Editing a minibinder against a Bacteroidia hemerythrin family protein

The target is a hemerythrin family protein from Bacteroidia, possibly a single domain of it.

Target sequence: MIVKWTEELTVKNEKLDAEHQKWIQILNNFYEGLRDNKPKESLLELIQEMYDYTKYHFASEEEYMKSVNYPRLAEHQEKHRYFEGRIKEFYDRINDGKLVVSLEVTNFLKTWLINHIKGEDQQYSAHKG

Starting binder: WKYSLKEVNRLKRSIFDIHDAAGENGLSEEEVKERLYRLIEEVLKRKGTERVYKLYREFKEKYDNGEVQEALRILDKIIGQMFLEALQ

Structure prediction before any mutation:
Amino acid sequence: MIVKWTEELTVKNEKLDAEHQKWIQILNNFYEGLRDNKPKESLLELIQEMYDYTKYHFASEEEYMKSVNYPRLAEHQEKHRYFEGRIKEFYDRINDGKLVVSLEVTNFLKTWLINHIKGEDQQYSAHKG
Amino acid sequence: WKYSLKEVNRLKRSIFDIHDAAGENGLSEEEVKERLYRLIEEVLKRKGTERVYKLYREFKEKYDNGEVQEALRILDKIIGQMFLEALQ
Repeated sequence: MIVKWTEELTVKNEKLDAEHQKWIQILNNFYEGLRDNKPKESLLELIQEMYDYTKYHFASEEEYMKSVNYPRLAEHQEKHRYFEGRIKEFYDRINDGKLVVSLEVTNFLKTWLINHIKGEDQQYSAHKG
Repeated sequence: WKYSLKEVNRLKRSIFDIHDAAGENGLSEEEVKERLYRLIEEVLKRKGTERVYKLYREFKEKYDNGEVQEALRILDKIIGQMFLEALQ
């Protein structure tokens, strides 16, 4: 696995923490599929699952931020749309047969996910509406 | 026939094992870098081609300068080139 859940990732919200844990599991499954040379069809299914869950989870976060009148919702949403776009780019690279090893891809996904949870998500968690 | 497909697959797996250890055990970026350098240099010392050596020098330059994402993009190219050469 390339990402491990630890309690320092909590946003002090049981539902969102559970979503972050499942998101991490899906990311690790994709990483392991790449590591283990899974066939293209399997990798497309894994990256599609990651894309779908990412959109679901971001919708949950955005609903929460709206419910607490978080003042920087629009800025946070821009970061969400950026990551969704990058996952779609990785899907296209797999579909085109251009993804052989993908250490760049997996490091990007890990780094972005961790920094987002520890950075931006902590800010809405600390907001007192 | 410098390296076989089996040898390139072992190298790929060893590179992933370094990253697994970093995720599981909290290796520093410097430790990951040092392990990657030792692993790849050992292979190239015995079986490197000029094309792969050139890519490795670029990889090392980027990593040493802290450009980790670009370095890993070049590392992906190194492994891809080694697979291509192993098939020839």

All structures and effects here are computed rather than measured, and each effect comes from comparing predicted interfaces.

1. The first mutant is K12G+L72M+D76N. In the starting binder, the parent, Lys12 hydrogen-bonds to target Asn37, Leu72 rests on target Glu104 and Asn107, and Asp76 hydrogen-bonds to the target backbone from Ser102 to Glu104. The mutant is predicted to bind worse than the parent. It has no reliable pose, so the loss cannot be traced, though glycine lacks lysine's reach and asparagine lacks the charge that suits backbone NH groups.

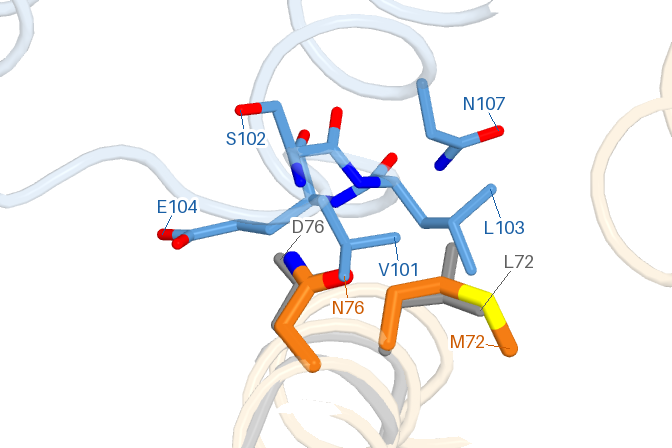
D76N and L72M laid onto the parent's pose by target Val101 to Glu104 and Asn107, with old side chains gray, new ones orange and target residues blue. In every panel, a dashed line is a polar contact in that particular model; the discussion ignores those that don't recur across predictions.

2. Next is F16L+D76E. Binder Phe16 lies against target Tyr31, Arg35, Val101 and Leu103, and Asp76 holds the target backbone. The computed verdict is a loss. No placement can be trusted, but leucine may cover less of the greasy patch, and the longer glutamate may overshoot the backbone.

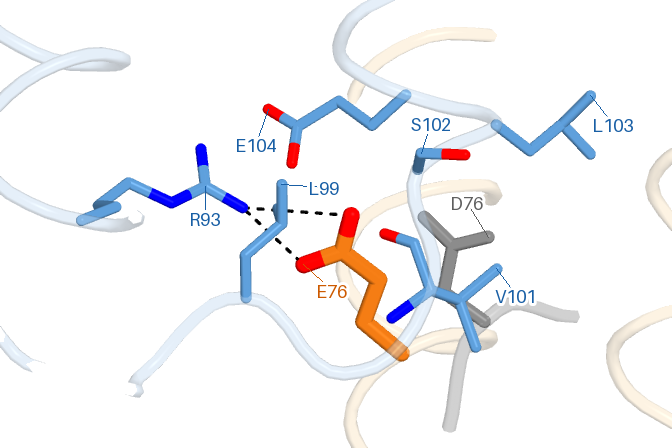
D76E with target Arg93, Leu99 and Val101 to Glu104.

3. F16K+V68L replaces the same ring on the binder's first helix, along with Val68, which only grazes target Asn107 from the fourth helix. This binder is expected to bind much more weakly. Its pose is uncertain, though a lysine among nonpolar side chains and near the positive target Arg35 is a plausible cause.

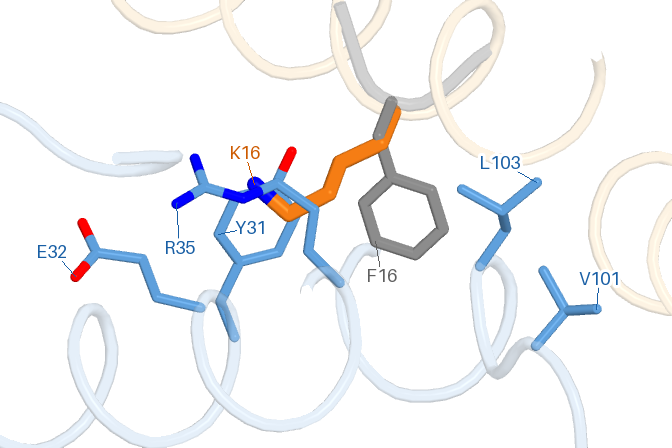
F16K laid onto the parent's pose by target Tyr31, Glu32, Arg35, Val101 and Leu103.

4. In K12Y+I15E+Q69E, the outgoing Lys12 bonds to target Asn37 and Ile15 leans on target Leu103. Binder Gln69 hydrogen-bonds to target Asn107 and the Glu104 backbone, and touches Phe108. The target is predicted to be bound far worse than by the parent. No dependable pose emerges. Putting a charge against leucine could be costly, as could disturbing either set of hydrogen bonds.

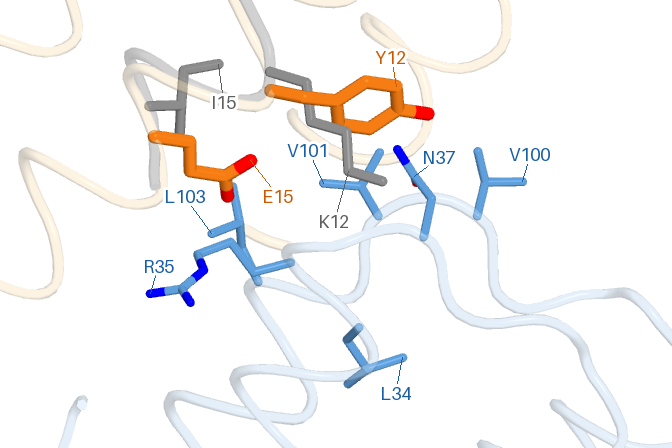
K12Y and I15E laid onto the parent's pose by target Leu34, Arg35, Asn37, Val100, Val101 and Leu103.

5. V68A+I79T shrinks binder Val68, at the fringe near target Asn107, and Ile79, which sits on target Val101. The prediction comes out as a loss, without a settled pose. The smaller, more polar threonine may be a poorer partner for valine, but the two edits cannot be separated.

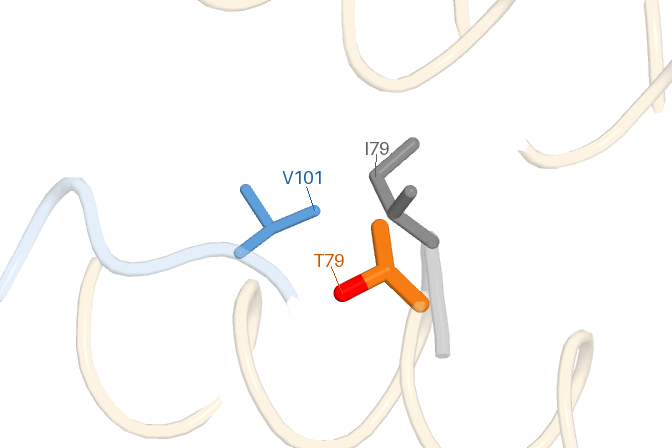
I79T with target Val101.

6. G23V adds a side chain on the first helix, where binder Gly23 hardly reaches target Met1, Ile2 and Lys4. The modelled binder binds much more strongly and becomes the parent. Val23 packs against target Met1 and Ile2, while binder Glu24 lets go of Met1 and binder Lys12 gains a hydrogen bond to the backbone of target Leu34. Valine probably fills a gap beside the target's nonpolar N-terminus.

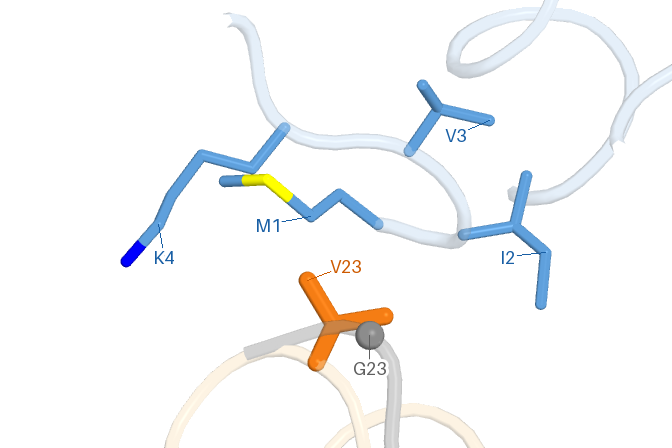
G23V with target Met1, Ile2, Val3 and Lys4.

7. L11F+H19F changes binder Leu11, which has no lasting target contact, and His19, which brushes target Met1, Ile2, Tyr31 and Leu103. The mutant is predicted to bind better than the parent, and both edits are kept. Phe19 settles against target Ile2 and Leu103, while Phe11 stays out of contact. A nonpolar ring between two greasy side chains is the likelier explanation, though neither edit is tested alone.

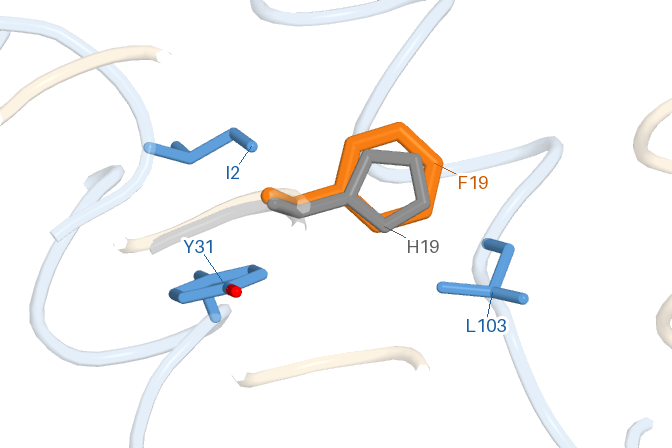
H19F with target Ile2, Tyr31 and Leu103.

8. R13Y+F19Y+D20A alters three first-helix residues. Binder Arg13 lies against the like-charged target Arg35, and Phe19 contacts target Ile2 and Leu103. Binder Asp20 forms a salt bridge with target Arg35 and hydrogen bonds with Tyr31 and the Met1 backbone. The computed result is a large loss. Tyr13 still touches target Arg35, Tyr19 keeps Ile2 but loses Leu103, and Ala20 makes none of aspartate's bonds. These losses seem to outweigh new contacts from binder Asn9 to target Asn37 and binder Leu72 to target Glu104.

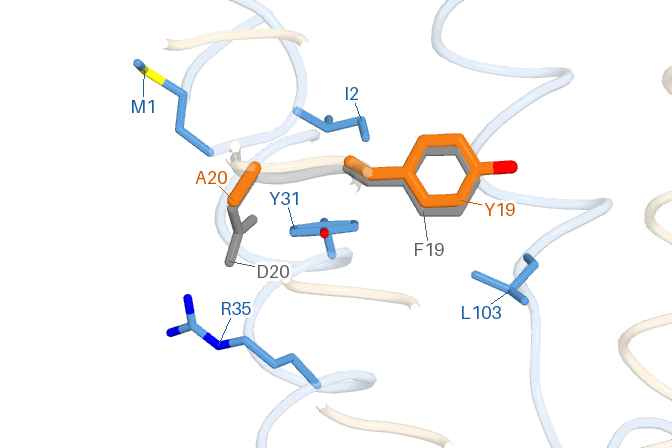
F19Y and D20A with target Met1, Ile2, Tyr31, Arg35 and Leu103.

9. F16L+L75I+D76N edits three binder residues that meet target Leu103. Phe16 also covers target Tyr31, Leu34 and Arg35, Leu75 touches Leu103 alone, and Asp76 bonds to the backbone of Leu103 and Glu104. Predicted binding is much weaker, and the pose is unreliable. Reshaping the packing around one leucine while neutralizing the aspartate may undermine the center of the interface.

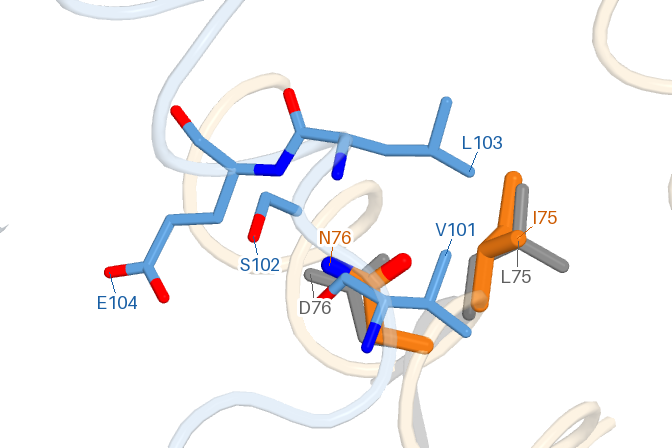
D76N and L75I laid onto the parent's pose by target Val101 to Glu104.

10. D76E now appears alone, lengthening by one carbon the binder side chain that bonds to the backbone of target Leu103 and Glu104. The target is expected to be bound far worse than by the parent. Glu76 shifts onto target Val100 and Val101 and loses both hydrogen bonds, and binder Ile79 comes away from Val101. Since the charge is unchanged, the site appears to need aspartate's exact reach.

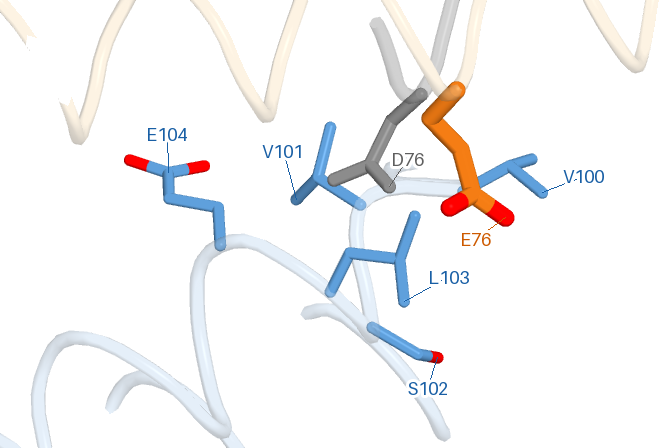
D76E with target Val100 to Glu104.

11. V23W+Q69K+D76Y swaps binder Val23, which lies on target Met1 and Ile2, and Gln69, which bonds to target Asn107 and the backbone of Glu104 and Phe108. It also replaces the backbone-binding Asp76. The verdict is a large predicted loss, with no trustworthy pose. Tryptophan may be too bulky, and neither lysine nor tyrosine is likely to reproduce the old hydrogen bonds.

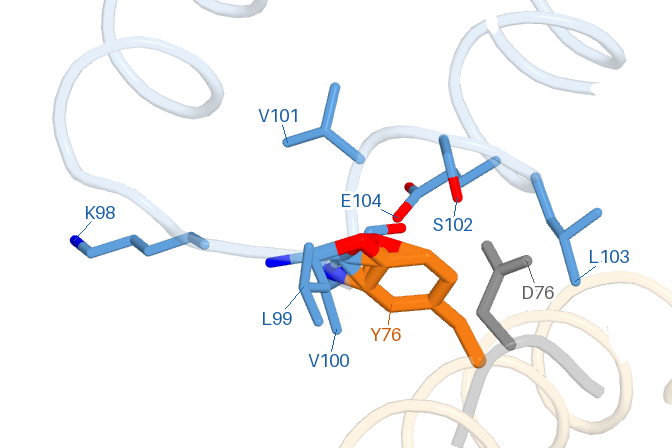
D76Y with target Lys98 to Glu104.

12. In F19A+V68L+L72Y, the outgoing Phe19 contacts target Ile2 and Leu103, Val68 skims target Asn107, and Leu72 touches target Leu103 and Asn107. This binder is predicted to bind more weakly. Ala19 touches target Tyr31 but neither of the ring's partners, while Leu68 and Tyr72 keep their predecessors' contacts. The missing ring is therefore the main suspect.

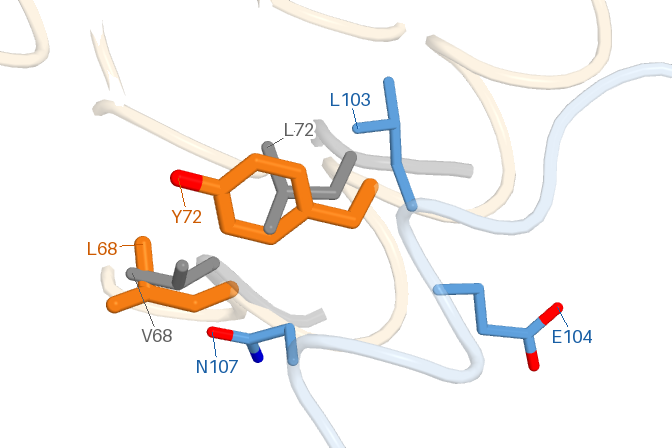
L72Y and V68L with target Leu103, Glu104 and Asn107.

13. F16I+V23E+L72A replaces three nonpolar binder residues: Phe16 on the patch around target Tyr31, Val23 on target Met1 and Ile2, and Leu72 on target Leu103 and Asn107. The mutant is modelled as binding far worse than the parent. Its position is unresolved, but two smaller side chains and a new charge probably strip away much of the hydrophobic contact.

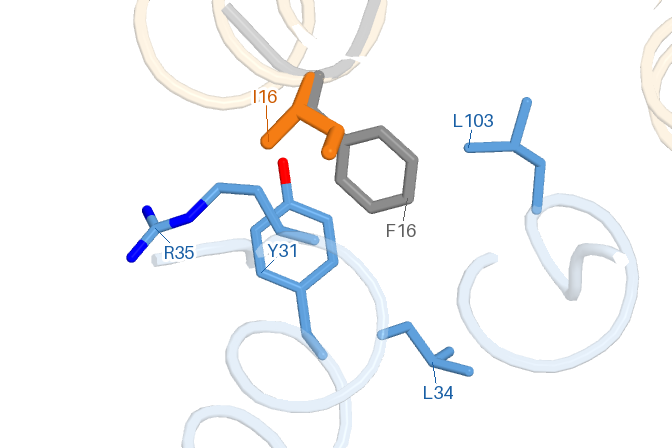
F16I laid onto the parent's pose by target Tyr31, Leu34, Arg35 and Leu103.

14. K6R+V8A+I74V makes conservative changes at binder Lys6, Val8 and Ile74, none of which touches the target consistently. The computed verdict is a gain, and this mutant becomes the parent. The new residues also stay clear of the target, but binder Asn9 now bonds to target Asn37 and binder Leu72 reaches target Glu104. The helices may sit slightly differently, though the contacts do not show why.

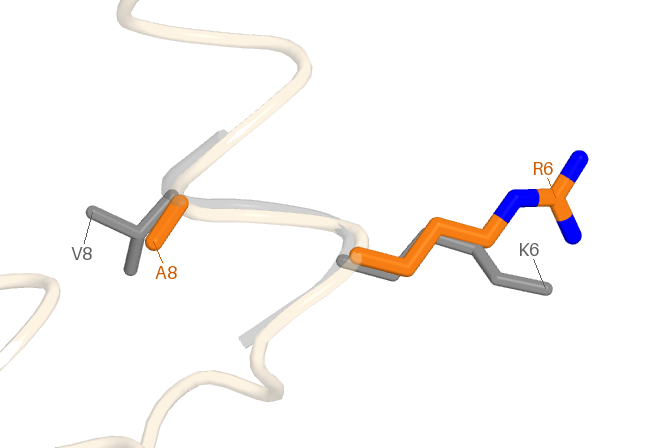
K6R and V8A, with no target residue near enough to draw.

15. Q69E alone turns an amide into an acid. Binder Gln69 bonds to target Asn107 and the Glu104 backbone, and lies against Phe108. Binding is predicted to be weaker. Glu69 loses both bonds and only grazes these three residues. Its shape is nearly the same, so the likely problems are that it cannot donate a hydrogen bond and that it brings a negative charge near target Glu104.

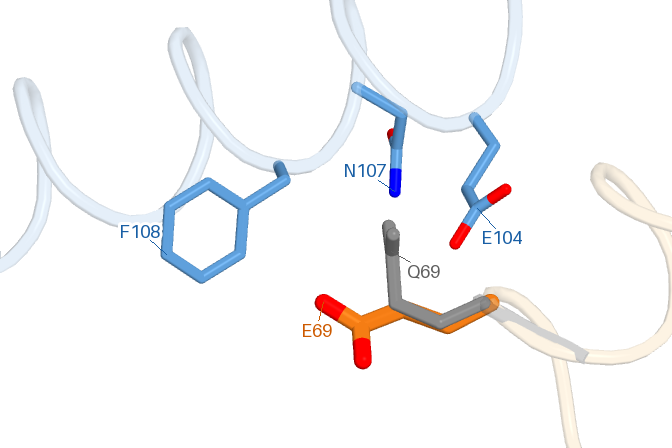
Q69E with target Glu104, Asn107 and Phe108.

16. W1S+D17E+Q69D changes binder Gln69, with its two hydrogen bonds, plus Trp1 and Asp17, which have no regular target contact. The target is expected to be bound worse than by the parent. Ser1 and Glu17 remain out of contact, Asp69 scarcely reaches target Glu104, Asn107 and Phe108, and binder Arg73 approaches the like-charged target Arg93. Losing the amide again seems the likeliest cause.

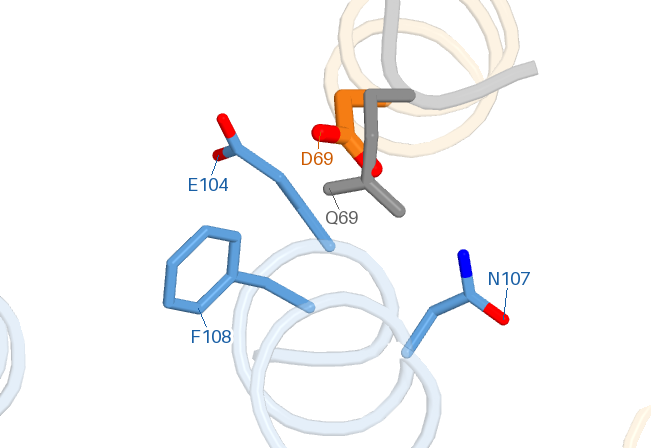
Q69D with target Glu104, Asn107 and Phe108.

17. Q69I+R73P+K77V edits the fourth helix, where binder Gln69 bonds to the target, Arg73 lies against target Glu104, and Lys77 has no stable contact. The prediction is a large loss. Ile69 only brushes target Asn107, Pro73 still touches Glu104, and Val77 remains unengaged. Binder Phe19 leaves target Ile2 and Tyr31, and binder Leu72 leaves Glu104, although binder Arg13 gains a salt bridge with target Asp36. Isoleucine cannot replace the amide's bonds, and proline may distort the helix.

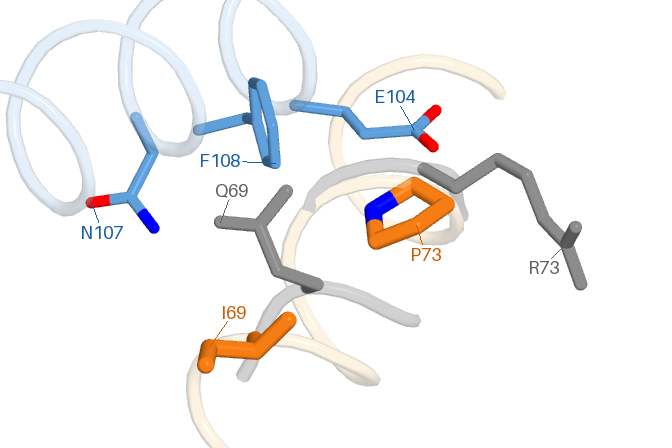
Q69I and R73P with target Glu104, Asn107 and Phe108.

The best design is mutant 14, which carries K6R+V8A+L11F+H19F+G23V+I74V. It is predicted to bind far better than the starting binder, with a confidently modelled interface.

Final binder: WKYSLREANRFKRSIFDIFDAAVENGLSEEEVKERLYRLIEEVLKRKGTERVYKLYREFKEKYDNGEVQEALRVLDKIIGQMFLEALQ

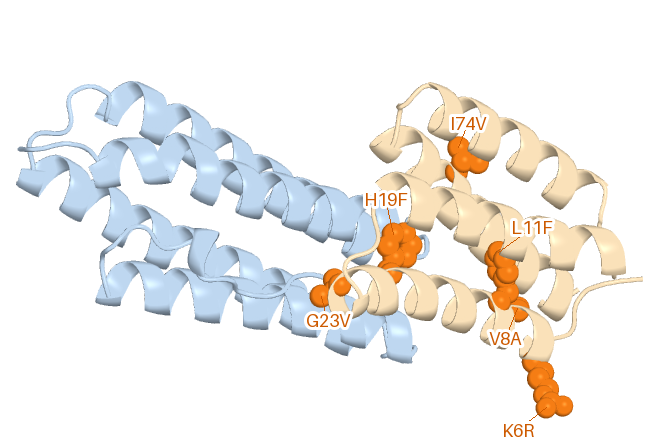
The final complex, with the target pale blue, the binder pale orange and side chains that differ from the start as orange spheres.

Against this target, the predictions favor nonpolar packing around target Leu103 and the N-terminus, held by precisely placed polar groups. On the binder's first helix, they favor valine at 23 against target Met1 and Ile2, and phenylalanine at 16 and 19 over target Tyr31 and Leu103. Binder Asp20 pairs with target Arg35, while binder Asn9 and Lys12 bond to target Asn37. On the fourth helix, they favor a short aspartate at 76 for the backbone of target Leu103 and Glu104, and a neutral glutamine at 69 for target Asn107 and the Glu104 backbone. Binder Leu72, Leu75 and Ile79 supply the surrounding packing.

Single edits give the firmest predictions: fill position 23 with valine, and avoid glutamate at 69 or 76. Combined edits argue more tentatively against shrinking either phenylalanine, removing Asp20, placing charges at 15, 16 or 23, adding great bulk at 23, or putting proline in the fourth helix.